Side-chain replacements in a helical minibinder against YhcF

The target was YhcF, a GntR-family DNA-binding transcriptional regulator, with the sequence: MFEDSRPIFQQLAERIVDDILRGRYEEGGQVPSTNELASYLRINPATAGKGLGLLVDRGILVKRRGIGMFVAEGTTERIAAERRDRFVQDFIQPMLAEASTIGLDRAALRRLIDESHTPDEPAPGAEPGEPPAPAAETE

The starting binder was a 66-residue, two-helix design: SEEEELEARERLYRHRKFLQIMIPLLLRLIAQASSEEEAERYRRAARRNQRRYDQVRREMREAAAQ

A model of the two together, with the target as the first chain:
């Protein structure tokens, strides 16, 4: 579930953002508490709290004292736009640069994309080799 | 600055992910190349991307050791 190469709290925060973008948590809707997440994911409650706190600091979640954590209004489209921009900068732009270097023009690249997948299937994204052992609760 | 360090590590992580996708694609293009000239272009690209991948892994190890 969690990788060793990145802090667990950051991976948790990313997972919650993914769930918001997929519609599991709607704007104004409640997300699980720190303790619920820690129990479900079998991680240290302090780690879960740090992950949720990161999202509060970013304005993605709001804490309502005595009630819980909620998805902030107006945030979903902003984080979707940020995710799209990051995808362009981190994947599309380097791919286009490499395609130019190796002689794949736009038409050839389009054909490669069309021949590679069924619709909506993500690119073959399995990392080379197996993932490391699952993150374990420490202490 | 802790936020800057975390963001820098996240950029390295995403760059590694890109290379983990690109390198196998380049290896497949080598195998399917229609001429030796085309295959050699892809081989050069694969070597270049492998060097970048090795460098990113070193940087991630160094960042984790801080």
């Amino acid at each position: 579930m969690f990788e060793d190469s990145r802090p667990i709290f950051q991976q948790l925060a990313e997972r919650i953002v993914d769930d918001i973008l997929r519609g599991r948590y709607e704007e104004g809707g409640q997300v699980p508490s720190t303790n619920e997440l820690a129990s479900y994911l079998r991680i240290n409650p302090a780690t879960a709290g740090k992950g949720l706190g990161l999202l509060v600091d970013r304005g993605i979640l709001v804490k309502r004292r005595g009630i819980g954590m909620f998805v902030a209004e107006g945030t979903t489209e902003r984080i979707a736009a940020e995710r799209r921009d990051r995808f362009v900068q981190d994947f599309i732009q380097p791919m286009l640069a490499e395609a130019s270097t190796i002689g794949l023009d736009r038409a050839a690249l389009r054909r490669l994309i069309d021949e590679s997948h069924t619709p909506d299937e993500p690119a073959p994204g399995a990392e080379p080799g197996e993932p490391p052992a699952p993150a374990a609760e420490t202490e | 600055s802790e936020e800057e360090e975390l963001e820098a590590r996240e950029r390295l992580y995403r760059h590694r992910k890109f290379l983990q996708i690109m390198i196998p694609l380049l290896l497949r293009l080598i195998a399917q190349a229609s001429s030796e000239e085309e295959a050699e272009r892809y081989r050069r690209a694969a070597r270049r991307n492998q060097r970048r991948y090795d460098q990113v892994r070193r940087e991630m190890r160094e960042a984790a050791a801080q």

The site included the target's N-terminal stretch around R6 and a largely helical surface carrying F91, P94, M95, E98 and I102. The binder's first helix lay along F91 and M95, while its second reached E98 and I102. All structures and binding effects here were model predictions, and experiments might show something different. Each mutant was built on and compared with the working design, the best one up to that point.

The pair Y42F and R48D was predicted to be severely damaging. Binder Y42 had packed against target I102, and R48, also on the second helix, had formed a salt bridge with target E98. The mutant could not be placed reliably on the target. Aspartate would bring a negative charge toward E98, a plausible cause, although the loss of the tyrosine hydroxyl may also have mattered.

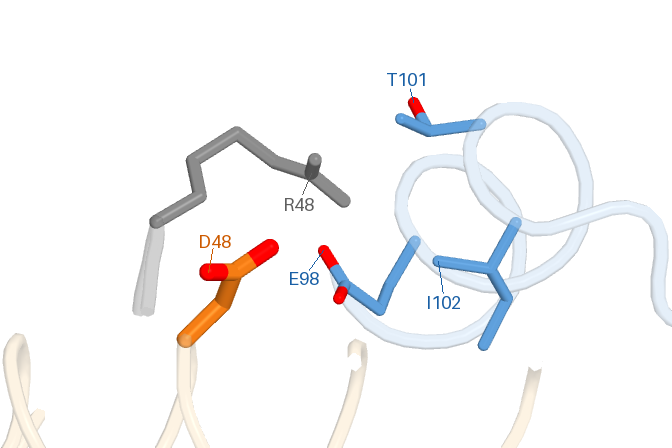
R48D is shown with target E98, T101 and I102, with the old side chain in gray, the new one in orange and the target's residues in blue. Each close-up shows one of several predicted models, with close polar atoms joined by dashes; the description keeps to bonds found in a majority of the models.

On the first helix, E10R with Y13F was expected to reduce affinity sharply. Binder E10 had formed a salt bridge with target R6, though it also lay near the like charge of target E14. Arginine lost that bridge and only grazed target Q10. Binder F13 still packed on R6, as the tyrosine had, and also reached target E3, so the charge reversal seemed the likelier culprit.

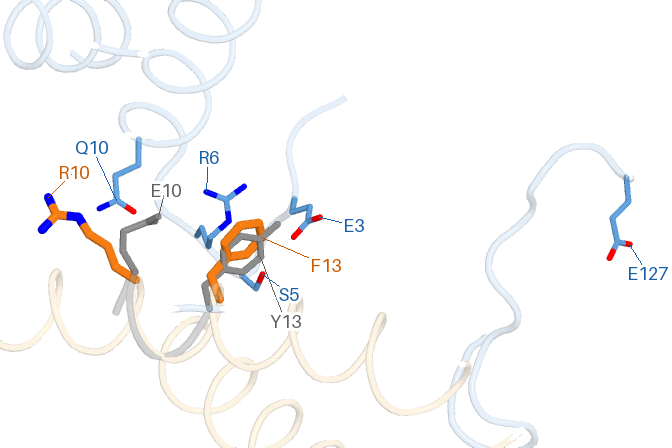
Y13F and E10R are shown with target E3, S5, R6, Q10 and E127.

Combining F18Y with N49L was predicted to be harmful. Binder Y18 kept the phenylalanine's packing on target F91, P94 and M95 and added a hydrogen bond to the P94 backbone. Binder N49 had hydrogen-bonded to target E98, which leucine could not do. Either that loss or a hydroxyl in a greasy patch may have outweighed the gains, which included a salt bridge from binder E2 to target K50.

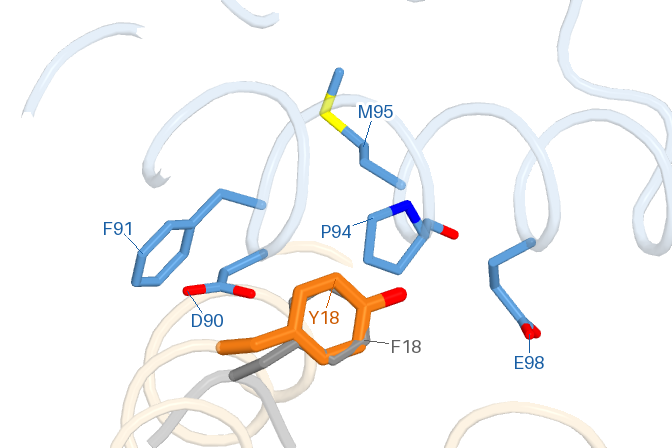
F18Y is shown with target D90, F91, P94, M95 and E98.

R41V, on the second helix, was expected to enhance affinity. The arginine had hydrogen-bonded to the backbone of target I102, whereas valine packed against that residue. A compact nonpolar side chain probably suited the isoleucine better than a long, flexible, charged one. Elsewhere, binder E2 paired with target K50 and binder R9 packed on target P7. This mutant became the working design.

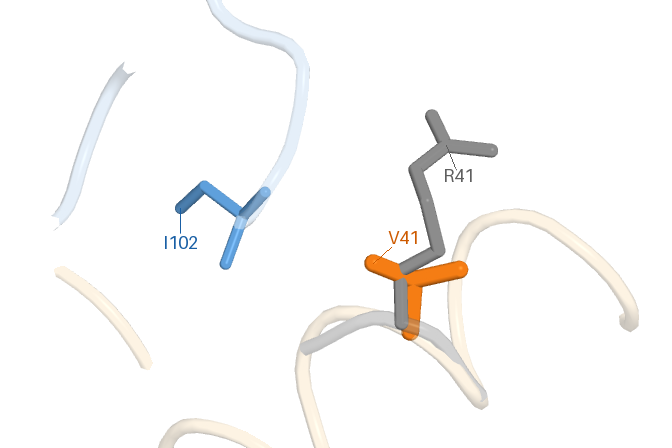
R41V is shown with target I102.

Predictions for E10K with K17W were strongly damaging. Binder E10 had been bridging to target R6 and packing on Q10, while K17 had rested against target F91. No dependable pose emerged. Lysine may have been repelled by R6, or tryptophan may have been too bulky beside F91, and the pair could not separate these explanations.

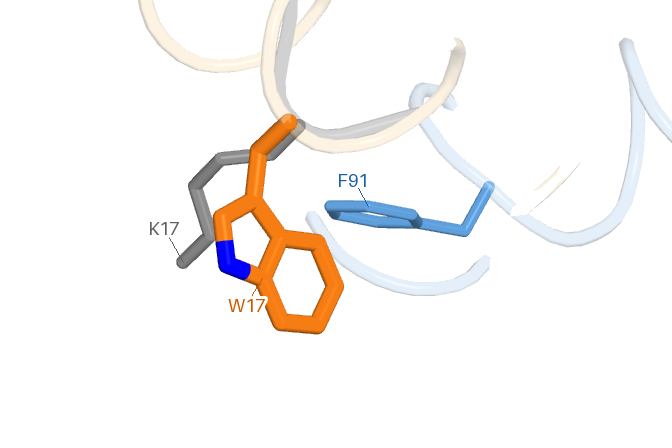
K17W is shown with target F91, with the mutant laid onto the earlier design's pose.

L6F together with R48E was predicted to be very harmful. The pose shifted, and binder position 6, on the first helix, went from packing on target F9 and Q10 to packing on Q10, L54 and R58. Binder E48 made no lasting contact in place of the salt bridge to target E98. Suspicion again fell on position 48, though the larger ring could have contributed.

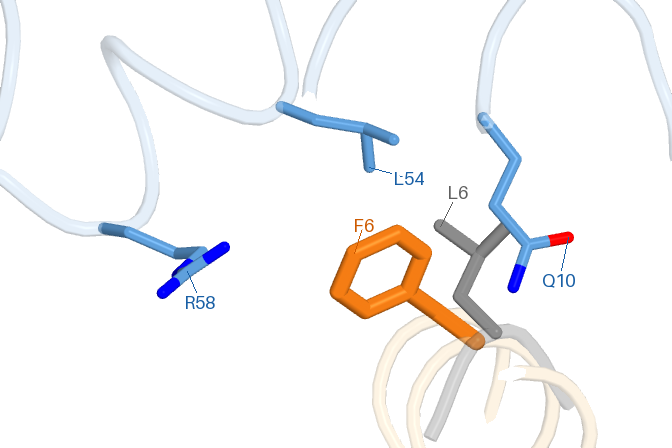
L6F is shown with target Q10, L54 and R58, with the old binder laid onto the new pose.

By itself, R48M was expected to reduce affinity greatly. Methionine kept much of arginine's length but could not form the salt bridge to target E98, and the model found no convincing complex. Removing the positive charge thus appeared sufficient to do the damage, without adding a negative one. This also offered an explanation for the mutants carrying R48D and R48E.

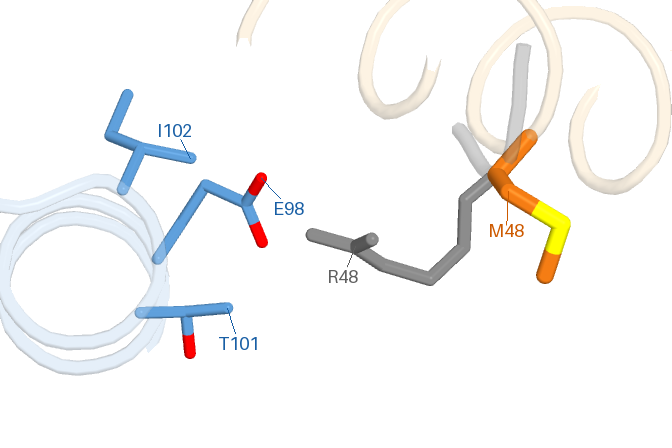
R48M is shown with target E98, T101 and I102, with the mutant laid onto the earlier design's pose.

E2Q was predicted to be harmless, leaving things about level. The salt bridge from binder E2 to target K50 dwindled to a passing contact. At the tip of the first helix, this pair was probably exposed to water and worth little, unlike the one made by binder R48. The working design kept E2.

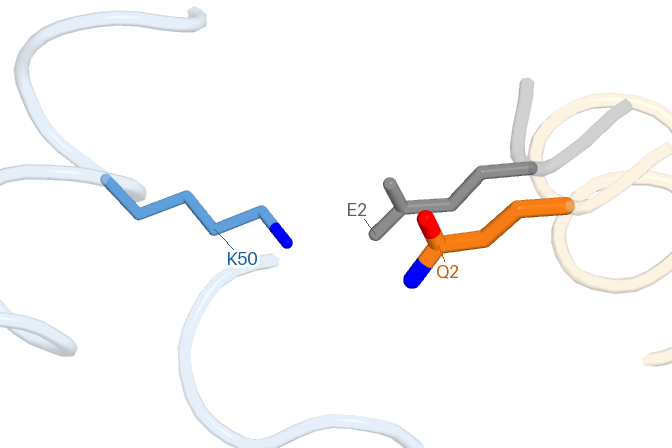
E2Q is shown with target K50.

Two first-helix replacements, L6I and M22L, were together predicted to be advantageous. Binder I6 retained the packing on target F9 and Q10, reached L54 and made a backbone hydrogen bond to Q10. Binder L22 packed on target M95 and E98, where methionine in the working design had touched only E98. The pose shifted as well: binder E10 left target R6 and Q10 for a salt bridge with target R58, and binder R16 gained a hydrogen bond to target S5. Subtle changes in nonpolar shape may have seated the helix better, though neither could be credited alone. Both were carried forward.

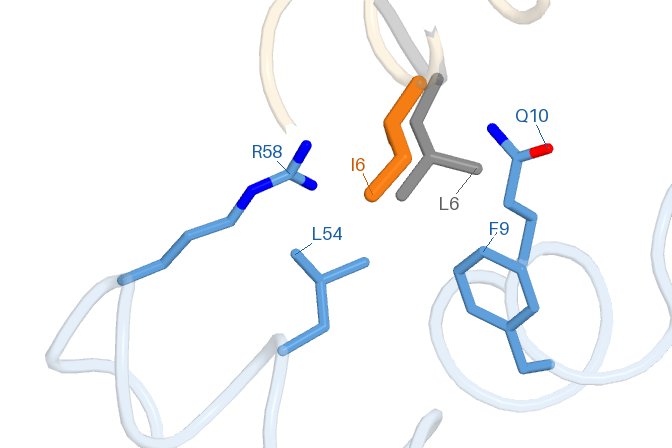
L6I is shown with target F9, Q10, L54 and R58, with the old binder laid onto the new pose.

The binder replacements R9Q and R58A were predicted to be helpful. On the first helix, R9 had only skimmed target P7 and Q10, whereas glutamine hydrogen-bonded to Q10, even as the backbone bond from binder I6 disappeared. Binder position 58, on the second helix, had no stable contact before or after, so contacts could not explain any part it played. The glutamine's amide may have matched Q10 better, and both replacements entered the working design.

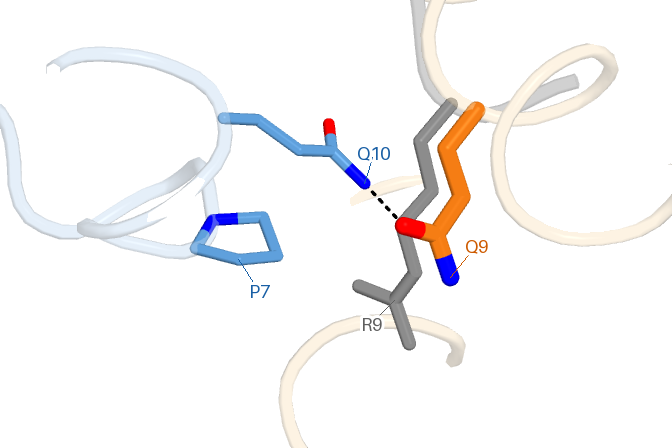
R9Q is shown with target P7 and Q10.

A large drop in affinity was expected for I6E with Y13R. Binder E6 gave up the packing on target F9, Q10 and L54 and touched only P7. Binder R13 still lay against target R6, but now set one positive charge beside another. Binder Q9, E10 and R16 also lost their bonds to target Q10, R58 and E3, respectively. Both a charge on a largely nonpolar patch and repulsion from R6 could have unsettled this end of the helix.

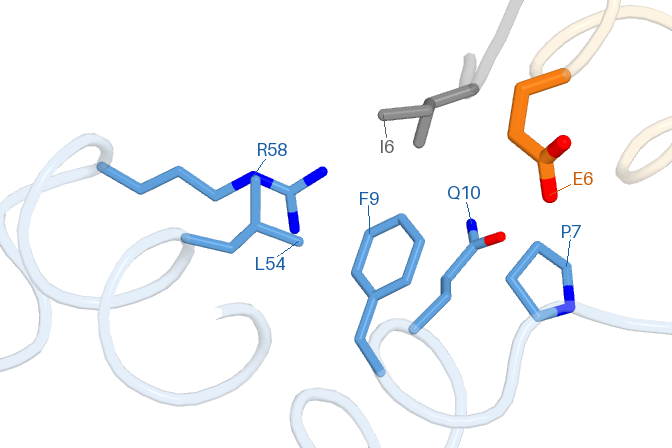
I6E is shown with target P7, F9, Q10, L54 and R58.

E10P with R28L was predicted to be highly damaging. These first-helix replacements removed the groups behind binder E10's salt bridge to target R58 and binder R28's hydrogen bond to target S116, and no trustworthy pose remained. Proline also lacks a backbone amide hydrogen and may have disrupted the helix itself.

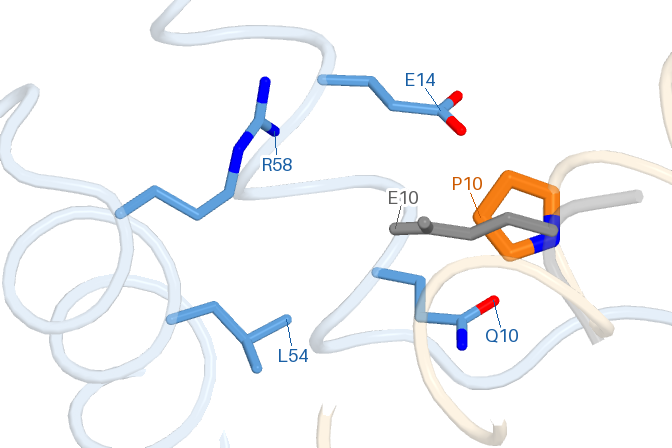
E10P is shown with target Q10, E14, L54 and R58.

In the model, Y13D with A64N was tolerated, with no clear gain. Binder D13 stayed against target R6 and formed a salt bridge with it, but sat near the negative charges of target E3 and E14. Near the end of the second helix, N64 hydrogen-bonded to the backbone of target D4, where alanine had just brushed target S5. Binder R16 lost its bond to S5. Gains and costs may have cancelled, and neither replacement was kept.

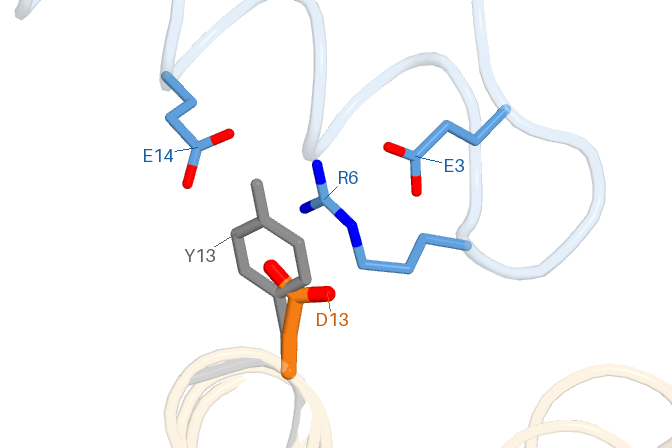
Y13D is shown with target E3, R6 and E14.

Pairing E10K with R28Y was expected to reduce affinity steeply. Binder E10 had been bridging to target R58 and binder R28 bonding to target S116, but the mutant had no reliable placement. Lysine would face a like charge at R58. Every mutant that removed E10 had fared badly in the predictions, which suggested that the acid mattered, although each also carried a second replacement.

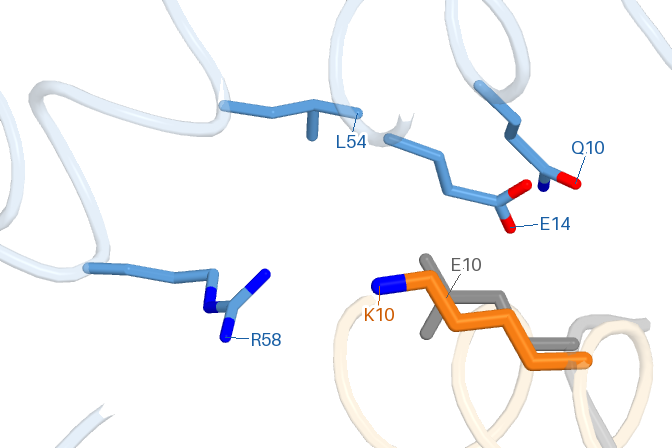
E10K is shown with target Q10, E14, L54 and R58.

L22F with V41R was predicted to be markedly harmful. Binder F22 packed on target E98, as leucine had in the working design, so its extra bulk found no new partner. The restored R41 hardly met target I102, on which valine had packed. This agreed with the earlier predicted benefit of R41V, though the phenylalanine may have added to the loss.

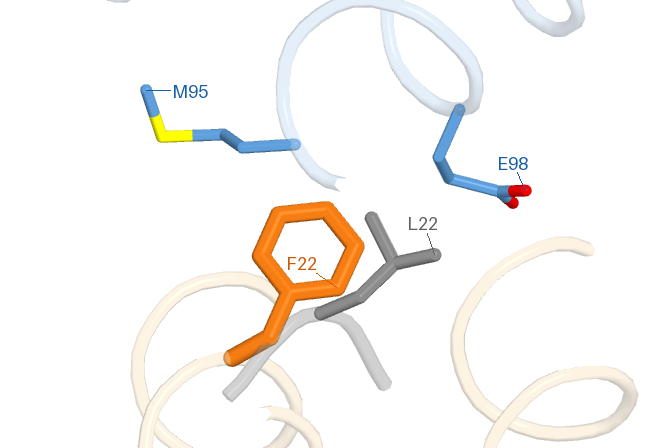
L22F is shown with target M95 and E98.

For E7Y with A45N, the expectation was reduced affinity. On the binder's first helix, E7 had been in faint contact with target R58, and tyrosine found no steady partner. On the second, A45 had lightly touched target E98 and I102, while asparagine hydrogen-bonded to E98 and packed on I102. These added contacts did not explain the decline. Possibly the loss of an acid near R58, or asparagine's weaker helix preference, cost more than they returned.

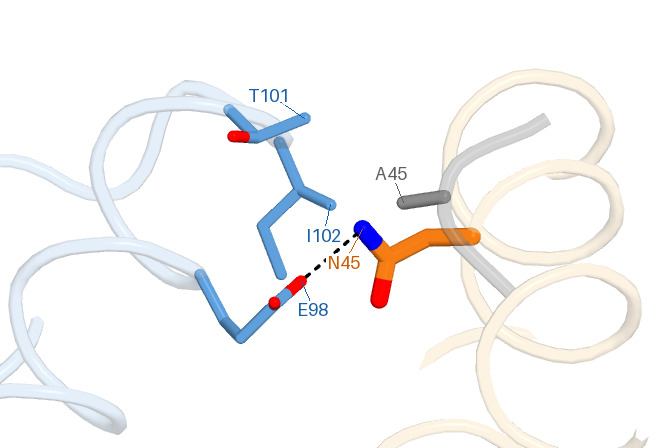
A45N is shown with target E98, T101 and I102.

The best design overall carried L6I, R9Q, M22L, R41V and R58A. It had a confidently modelled interface and was predicted to bind far better than the start.

Its sequence was: SEEEEIEAQERLYRHRKFLQILIPLLLRLIAQASSEEEAEVYRRAARRNQRRYDQVRAEMREAAAQ

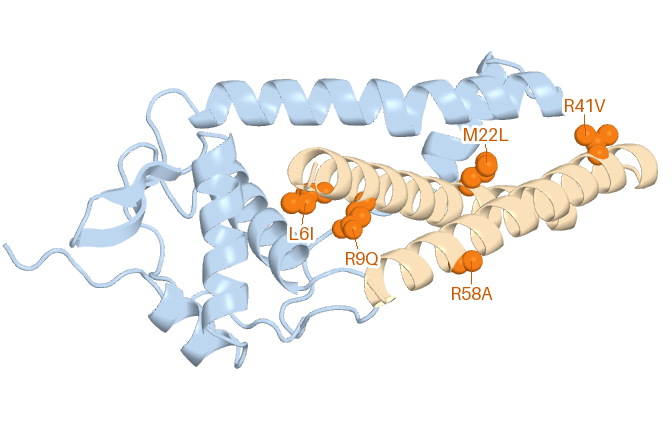
The final complex is shown with the target in pale blue, the binder in pale orange and the side chains that differ from the start as orange spheres.

For this target, the predictions favored moderately sized nonpolar side chains at the packing sites: binder I6 against target F9, Q10 and L54, L22 beside target E98, and V41 against target I102. Between them, binder K17, F18, I21 and L25 covered the target's F91, P94 and M95 patch, while binder L29 and Y42 packed around target L104. These were retained from the start and were never tested singly.

Among polar contacts, the predictions most clearly favored arginine at binder position 48, facing target E98. With less certainty, they favored an acid at binder position 10 near target R58, glutamine at 9 beside target Q10, and asparagine at 49 bonding to E98. Binder position 2 appeared forgiving, and position 13 accepted an acid in one paired mutant. The predictions disfavored removing the positive charge at 48 or returning arginine to 41 and, on paired evidence only, a positive charge at 10 or 13, proline at 10, and an acid at 6. An added hydrogen bond or a larger side chain was not in itself a sign of better predicted binding.